# Nanobody mutations at the surface of a Xanthomonadaceae phage-related protein

The target is a phage-related protein from Xanthomonadaceae, possibly a single domain of it.

Target sequence: MSADAIFADAAVDLFAEQGVPATVRRGKDAPVAVTIIVQRNQERLGNYGVAVSCVDTVAFLVAAWTPQSGDVVVWTDLLGTHTRKVDGLPANDGFVATAVLHG

Starting nanobody, numbered sequentially along the chain: QVQLQESGGGLVQAGGSLRLSCAASGITEYIAFMAWYRQTPGKQRERIAIIVNPGLIQYVDSVKGRFTISRDDAKNTMYLQMNSLIPEDTAVYYCNLALFEDDGTPEFWGRGTQVTVSS

Structure prediction before any mutation:
């Protein structure tokens, strides 16, 4: 089994374990069903390790969705229903793409 | 105007089955998700199942394997098949729907339907 296949399988397993159902929409296109992982209150560091902001992030399986700035993500959890926009350029390792959620 | 109408509640003996329906009308935007909640007296309303599409469904542990959520998109109707019912399933069951709009995701709720499971 190749290294890429191992990482892809691990990413799928992570999302099956920790992911939540969500809907994402780009512009006026039909929304797409995806599984996401949300992390709250993550430090975004600037120069010399000084925090620029605390941000929430959303992660997608790249095989399912590659996020772009302006994508609208909708999910619900114990805290309620959330509607957030992807902000900025995502970090993408070829298996998982992680984007900052706009404020 | 979006309206949700639940049906299918009632009294059933433990071990029995019921099928709840939620008909949505006035839908002019894409549906972001549909969900079933339930509430027992004195407790907070609990989401028990959510459906985004047939391949993306989540249940709480207490109903997994016994309840099945589904949608008929042509009719904008959601269903909850409830099997192997136990007295602890006694609650008011609420339909919930969220629409995908430019400026947010408004949510809509049904009035609820009572399910009573006798021992």
């Amino acid at each position: 089994m190749s290294a890429d296949a191992i990482f892809a399988d691990a990413a799928v397993d992570l999302f099956a374990e920790q992911g939540v159902p969500a809907t994402v929409r780009r512009g006026k296109d039909a929304p797409v069903a995806v599984t996401i992982i949300v992390q709250r209150n993550q430090e975004r560091l600037g120069n010399y390790g000084v925090a620029v902001s605390c941000v929430d992030t959303v992660a997608f399986l790249v095989a399912a969705w590659t996020p772009q700035s302006g994508d609208v993500v909708v999910w619900t959890d114990l805290l309620g229903t959330h509607t957030r926009k992807v902000d900025g350029l995502p970090a993408n390792d070829g298996f998982v793409a992680t984007a900052v959620l706009h404020g | 105007q979006v309206q949700l109408q639940e049906s299918g509640g009632g009294l059933v003996q433990a071990g029995g089955s019921l099928r709840l329906s939620c008909a949505a009308s006035g839908i002019t935007e894409y549906i972001a998700f549909m969900a079933w909640y339930r509430q027992t007296p004195g407790k907070q309303r609990e989401r028990i199942a959510i459906i985004v599409n047939p391949g993306l469904i989540q249940y709480v542990d207490s109903v997994k394997g016994r309840f099945t959520i589904s949608r008929d998109d042509a009719k904008n109707t959601m269903y909850l098949q409830m099997n192997s019912l136990i007295p602890e399933d006694t609650a008011v069951y609420y339909c919930n729907l969220a629409l995908f709009e430019d400026d947010g995701t408004p949510e809509f709720w049904g009035r609820g339907t009572q399910v009573t499971v006798s021992s």

All structures and binding effects described here are computed, and none is measured.

## Step 1

The binder changes Y to K at position 30 (CDR1), and F to H at 100 and E to F at 107 (CDR3). Y30 lies against target R25, A30 and P31, F100 covers target T23, R25, P31 and V74, and E107 hydrogen-bonds to target T81.

This variant should bind far less tightly than the starting design, which remains the current lead. No reliable pose emerges. Lysine may be repelled by target R25, and phenylalanine cannot keep the side-chain bond to T81.

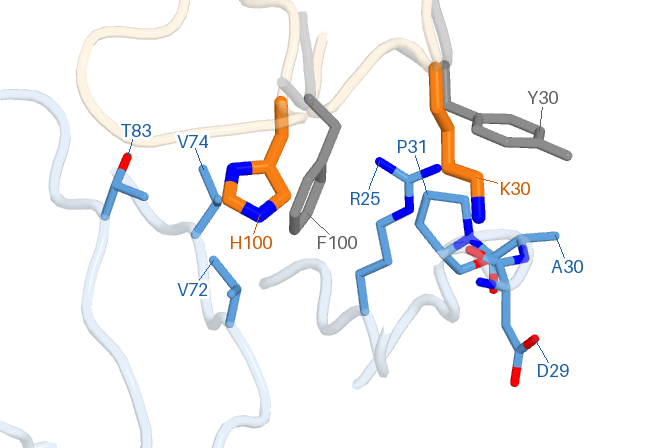
Binder positions 100 (F to H) and 30 (Y to K), overlaid on the earlier pose near target R25, P31 and V74, with old side chains gray, new ones orange and target residues blue. These views use one predicted model apiece and draw its polar contacts as dashes; only those that persist from model to model count as bonds in the text.

## Step 2

The mutations are L to Q at position 56 (CDR2), F to W at 100 and D to T at 102 (CDR3). L56 contacts target P21, A33 and V34, F100 covers the patch around target P31, and D102 forms a salt bridge with target K28.

Carrying these mutations, the binder probably binds about as well as the current lead, which is kept. In a shifted pose, W100 adds target V24 and V72 and a backbone hydrogen bond to R25. Q56 keeps P21 and bonds to the target A22 backbone, while T102 gives up the salt bridge. Gains and losses may cancel.

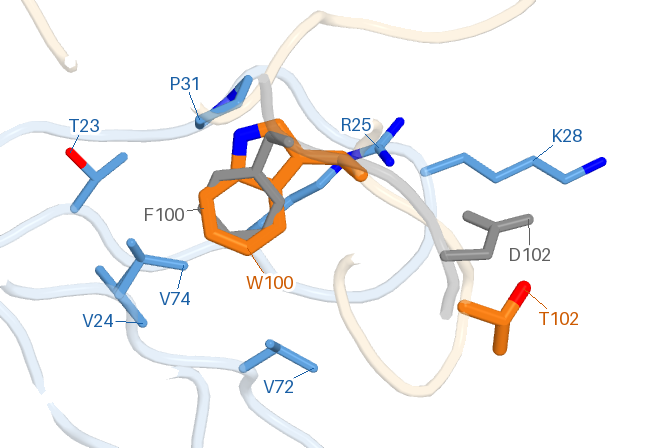
F to W at 100 and D to T at 102, with target R25, K28, P31 and V72.

## Step 3

F becomes L at position 33 (CDR1), and Q becomes E at 58 (CDR2). F33 rests on target V74, T76 and T81, and Q58 on target P21.

The interaction is predicted to strengthen, and this variant becomes the current lead. L33 trades target T81 for W75, E58 stays on P21, and binder V52 gains target A22. Leucine may fit this strand more comfortably, although either mutation could be responsible.

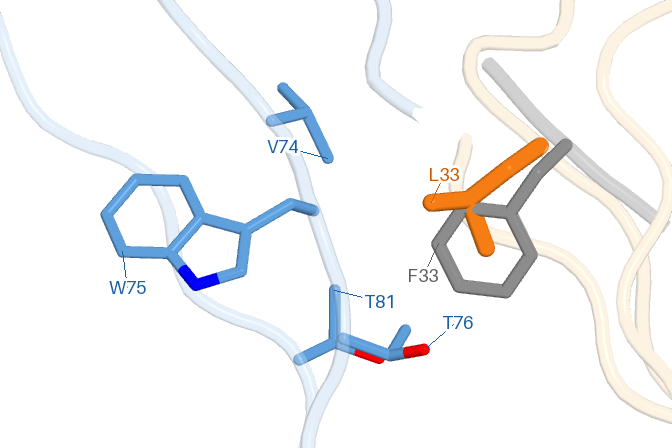
F to L at 33, with target V74, W75, T76 and T81.

## Step 4

L changes to I at position 33, and V to I at 52 (CDR2). L33 contacts target V74, W75 and T76, and V52 contacts target P21, A22 and A33.

The variant should bind less tightly than the current lead and is dropped. Both isoleucines keep the same partners. Binder I50 gains target P21 and Y30 loses target R25, but these contacts do not clearly explain the decline.

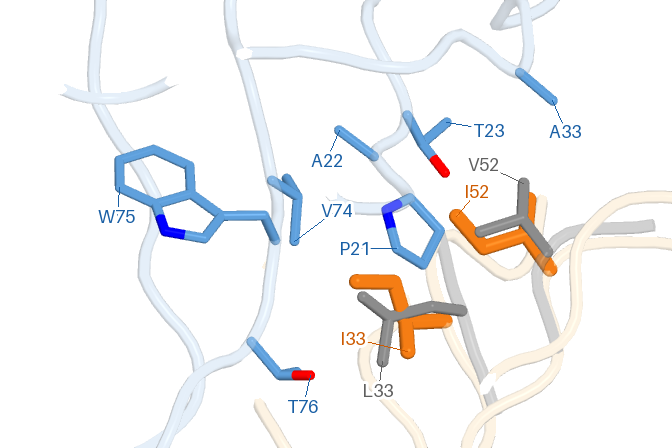
V to I at 52 and L to I at 33, with target P21, A33, V74 and W75.

## Step 5

The mutations are Y to V at position 30, L to D at 56 and F to L at 100. Y30 and F100 flank target R25 and P31, while L56 sits on target P21, A33 and V34.

With these changes the binder is probably much weaker, and the current lead stands. The complex cannot be modelled with confidence. Removing two rings and placing a charge on a nonpolar patch could each contribute.

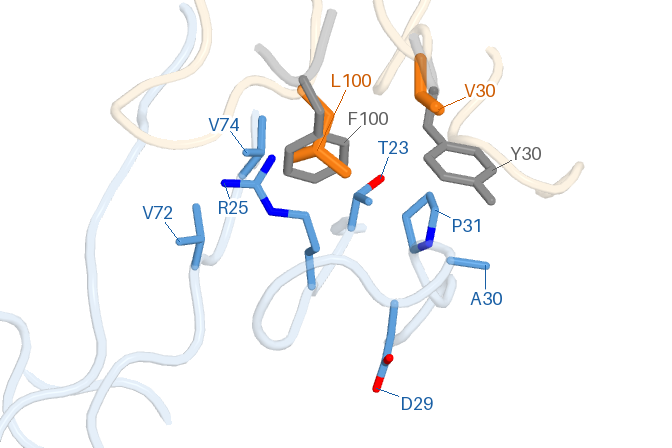
F to L at 100 and Y to V at 30, with target T23, R25, P31 and V74.

## Step 6

Y becomes F at position 30, L becomes N at 33, and L becomes F at 56. The old residues contact the target around P31, V74 and P21, respectively.

The predicted interaction is greatly weakened, so none is kept. There is no dependable pose. Polar asparagine may suit target V74 poorly, and a ring at 56 may crowd its site.

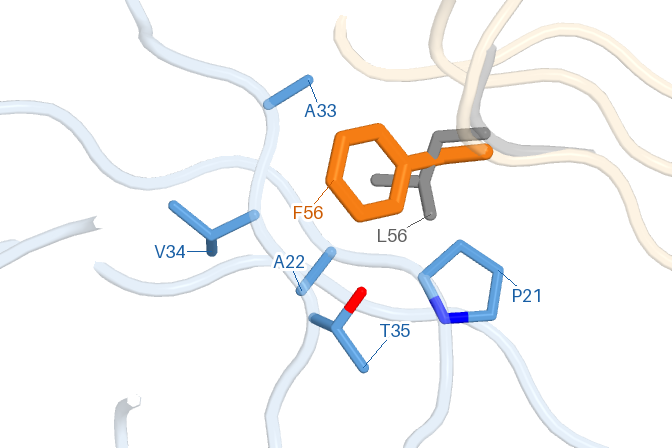
L to F at 56, with target P21, A33 and V34.

## Step 7

The binder changes Y to D at position 30, L to W at 33 and D to G at 102. Y30 touches target R25, A30 and P31, L33 touches target V74 to T76, and D102 pairs with target K28.

This variant should bind more tightly, and it becomes the current lead. The pose shifts: D30 forms a salt bridge with R25 while keeping P31, W33 covers V74 and T81, and G102 only grazes target V72. Binder E29 now pairs with R25 and K28, while binder A32 loses its backbone bond to target T23. Acidic CDR1 residues plausibly complement this basic patch, though no mutation is isolated.

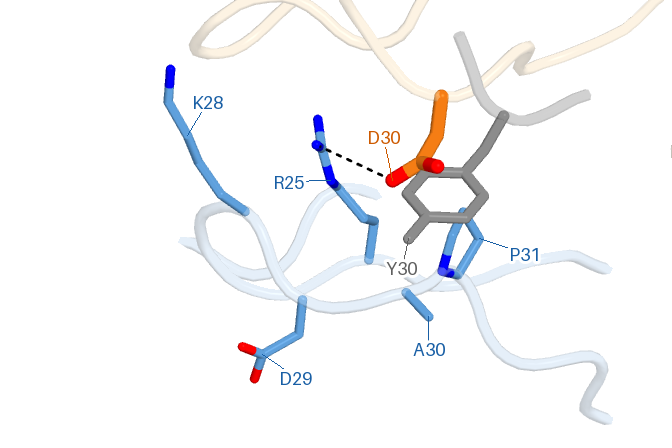
Y to D at 30, with target R25, K28 and P31.

## Step 8

G changes to T at position 55 (CDR2), and T to S at 105 (CDR3). G55 brushes target P21, while T105 rests on target T83 and hydrogen-bonds to it.

Carrying this pair, the binder is probably far weaker than the current lead, which stays. No credible pose is found. Serine keeps a hydroxyl but lacks a methyl that may help seat it, and threonine may restrict the backbone at 55.

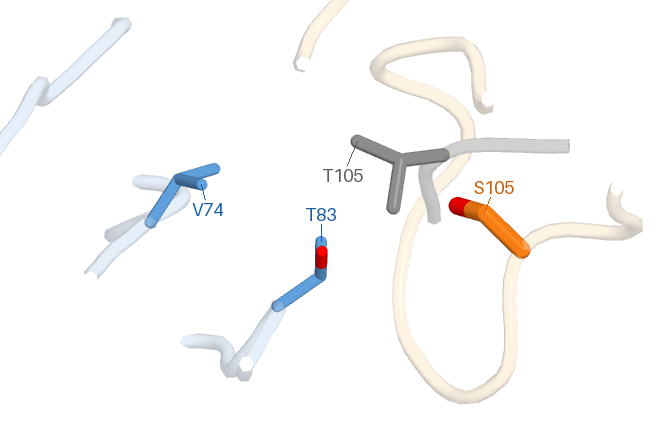
T to S at 105, with target V74 and T83.

## Step 9

G to T at position 55 and T to S at 105 are joined by E to D at 101 (CDR3). G55 and E101 have marginal contact with target P21 and R25, respectively, and T105 bonds to target T83.

The modelled interaction is again much weaker, and the variant is discarded. The pose remains unresolved, so shortening the acid at 101 does not appear to offset the other mutations.

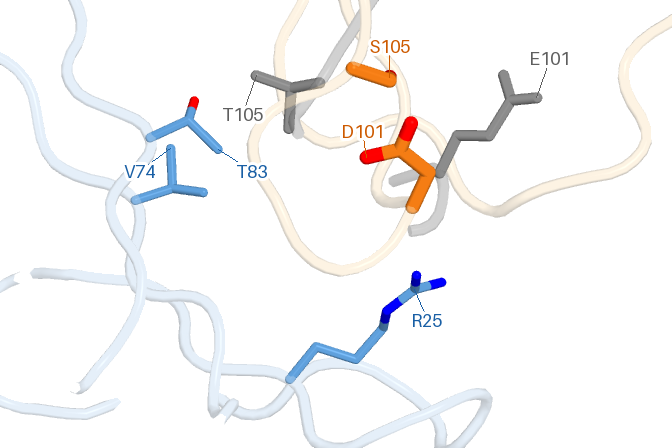
T to S at 105 and E to D at 101, with target R25, V74 and T83.

## Step 10

The mutations are N to F at position 53 (CDR2), F to Y at 100 and D to E at 103 (CDR3). N53 hydrogen-bonds to target T23 and the A22 backbone. F100 spans target T23, R25, P31, V72 and V74, and D103 forms a salt bridge with target K85.

The variant should bind far less tightly, leaving the current lead in place. Its placement is uncertain. All three side chains grow, so crowding is a possible cause.

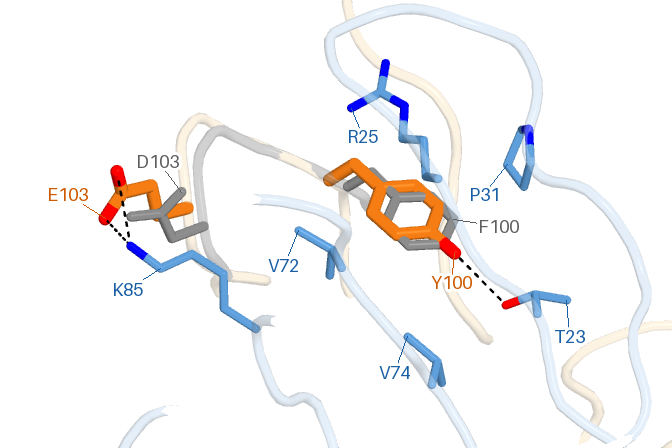
F to Y at 100 and D to E at 103, with target R25, V72, V74 and K85.

## Step 11

G becomes T at position 55, while in CDR3 G becomes D at 104 and P becomes D at 106. The glycines skim target P21 and T83, respectively, and P106 has no stable contact.

This binder is probably weaker than the current lead and is not retained. The new residues remain peripheral, but binder F100 loses target T23 and its backbone bond to R25. Replacing glycine and proline may reshape CDR3. The decline is milder than in steps 8 and 9, which suggests that S105 contributes there.

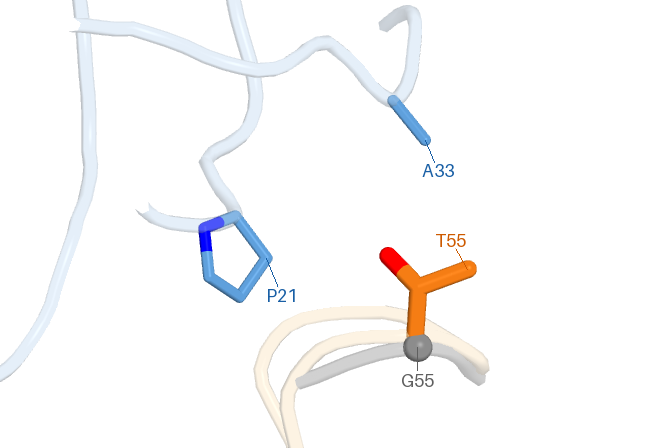
G to T at 55, with target P21 and A33.

## Step 12

W changes to Y at position 33, V to R at 52 and L to I at 56. W33 covers target V74 and T81, V52 lightly touches target T23, V74 and T76, and L56 rests on target P21.

The interaction is predicted to weaken sharply, and the current lead holds. No trustworthy pose results. A long, charged arginine may be hard to accommodate at 52, though the other changes could also matter.

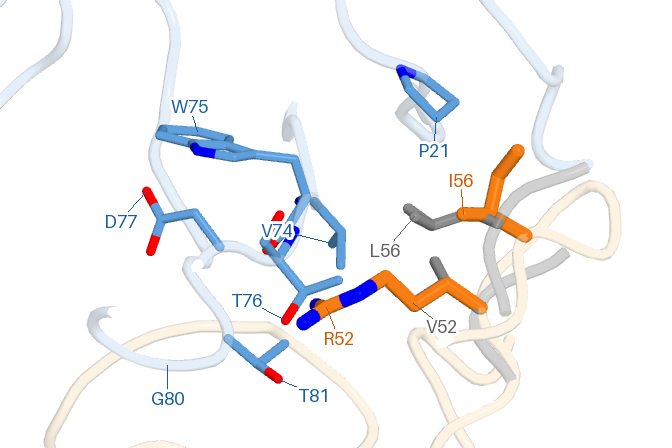
L to I at 56 and V to R at 52, overlaid on the earlier pose near target P21, V74 and T76.

## Step 13

The mutations are D to E at position 30 and G to L at 104. D30 pairs with target R25 and touches P31, while G104 has faint contact with target T83.

The variant should bind much less tightly and is set aside. It yields no reliable pose despite keeping the charge at 30. Either the length of the acid matters or leucine disturbs CDR3.

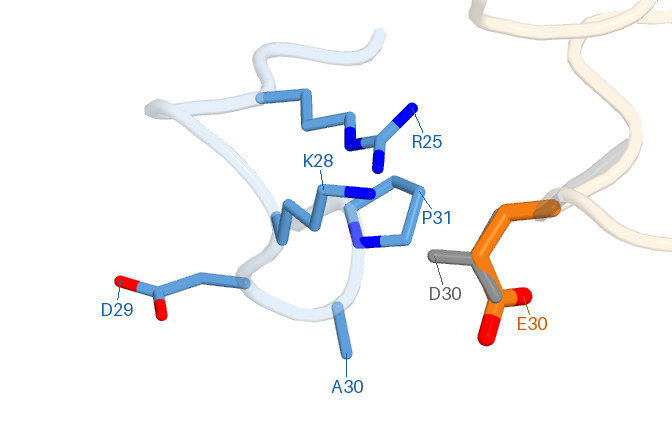
D to E at 30, with target R25, K28 and P31.

## Step 14

D becomes G at position 30, V becomes I at 52, and G becomes S at 102. D30 bridges to target R25, V52 grazes the target near V74, and G102 grazes target V72.

With these mutations the binder is probably far weaker, so the current lead is unchanged. The binding mode is unresolved. Glycine cannot form the salt bridge, and I52 also features in the weaker step 4 variant.

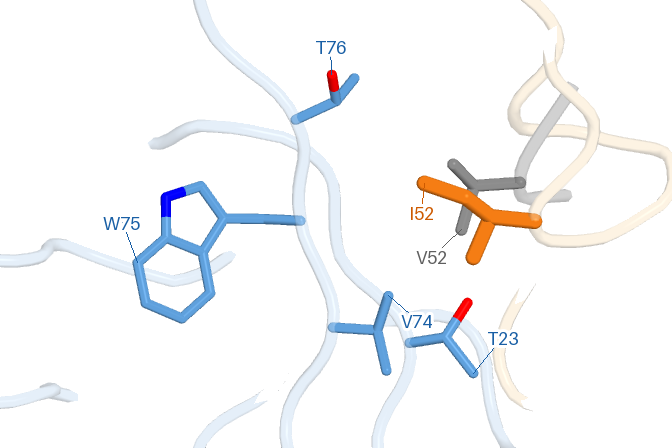
V to I at 52, with target T23, V74 and T76.

## Step 15

The binder changes N to S at position 53, A to V at 98 (CDR3) and G to D at 104. N53 hydrogen-bonds to target A22 and T23, A98 makes no lasting contact, and G104 skims target T83.

The computed interaction is strengthened, and this variant becomes the current lead. S53 and V98 only brush target A33 and V74, respectively, and D104 has no stable partner. In the shifted pose, binder A32 regains its backbone bond to T23 and W33 adds target W75, while the E29 salt bridges disappear. The benefit seems indirect, perhaps from closer seating of CDR1 on the target strands.

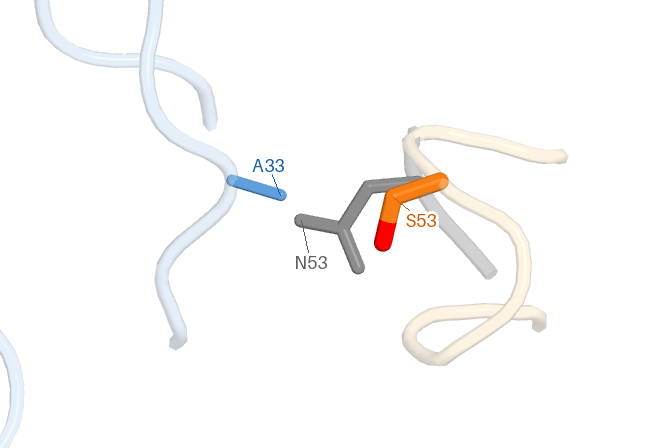
N to S at 53 near target A33, with the old binder overlaid on the new pose.

## Step 16

The mutations are G to T at position 55, L to A at 99 (CDR3) and T to S at 105. G55 and L99 make no consistent target contact. T105 lies on target V74 and T83 and hydrogen-bonds to T83.

The variant should bind far less tightly than the current lead and is dropped. The pose shifts and S105 moves to target K85. Binder A32, L56 and F100 lose contact with target T23, P21 and V72, respectively. The threonine methyl may help hold CDR3 in register.

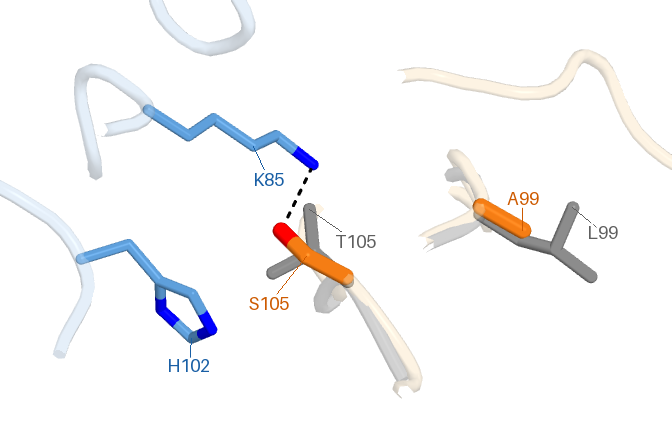
T to S at 105 and L to A at 99 near target K85 and H102, with the old binder overlaid on the new pose.

## Step 17

G changes to T at position 55 and T to S at 105, with L99 retained. G55 has no regular target partner, while T105 contacts target V74 and T83.

Carrying this pair, the binder is probably much weaker, and the current lead stays. No pose is well supported, so the pair appears harmful even without the mutation at 99.

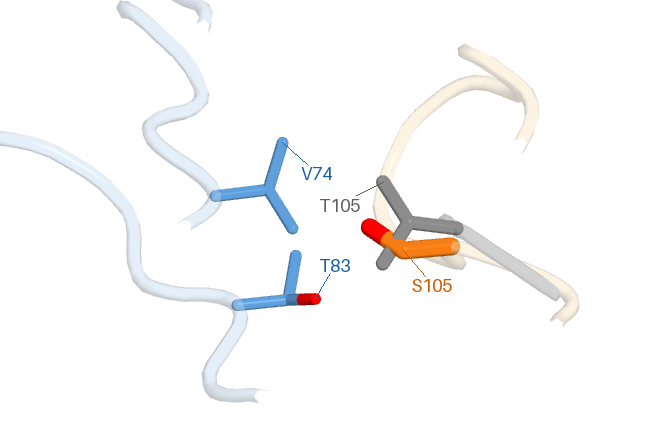
T to S at 105, overlaid on the earlier pose near target V74 and T83.

## Step 18

E becomes Q at position 29 (CDR1), and T becomes S at 105. E29 has no persistent target contact, while T105 sits on target V74 and T83.

The predicted interaction is greatly weakened, and the current lead is kept. The pose is again undetermined. Because this happens with G55 intact, S105 is the likeliest common cause, although it is never tested alone.

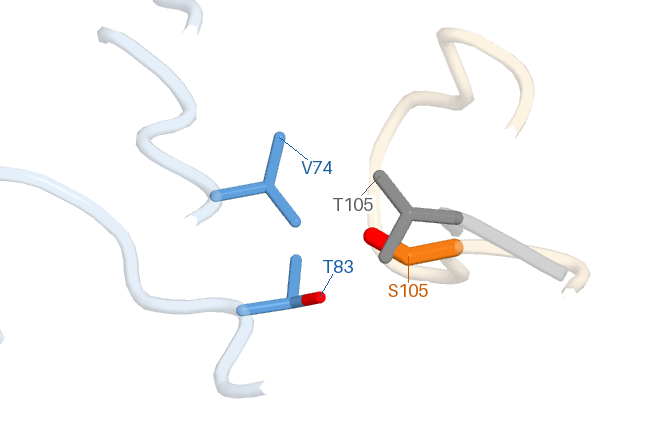
T to S at 105 beside target V74 and T83, with the variant overlaid on the earlier pose.

## Final design and target preferences

The best design is the step 15 variant: QVQLQESGGGLVQAGGSLRLSCAASGITEDIAWMAWYRQTPGKQRERIAIIVSPGLIEYVDSVKGRFTISRDDAKNTMYLQMNSLIPEDTAVYYCNLVLFEGDDTPEFWGRGTQVTVSS

It carries D30, W33, S53, E58, V98, G102 and D104, and is predicted to bind far better than the starting nanobody, with a confidently modelled interface.

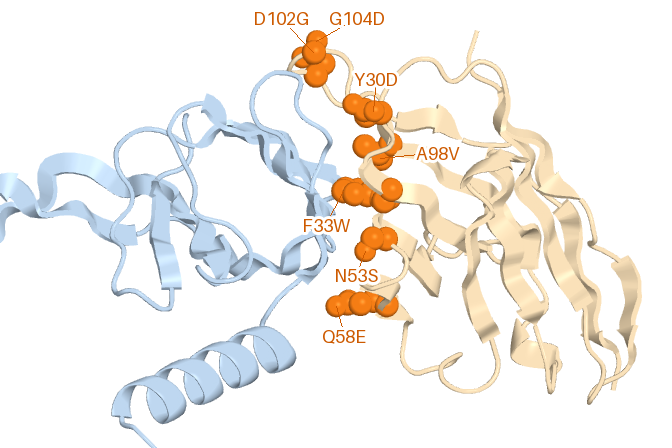
The final complex, with the target pale blue, the binder pale orange and side chains that differ from the start as orange spheres.

The predictions favor hydrophobic coverage of the target strands. Binder F100 spans target T23, R25, P31, V72 and V74, and tryptophan appears tolerated there. Position 33 accepts leucine or tryptophan against target V74 and W75. Binder I50, L56 and E58 surround target P21, with V52 on target A33.

Short acids at the edges also look favorable, with binder D30 against target R25 and D103 against target K85. Hydrogen bonds link the binder A32 and G102 backbones to target T23 and R25, respectively, and E107 to target T81. Position 105 appears to need threonine, which both bonds to target T83 and rests on V74.

The predictions argue most consistently against serine at 105. They also disfavor threonine at 55, larger residues at 52, histidine, leucine or tyrosine at 100, and replacement of D30. Because every step combines mutations, these single-position preferences remain inferences.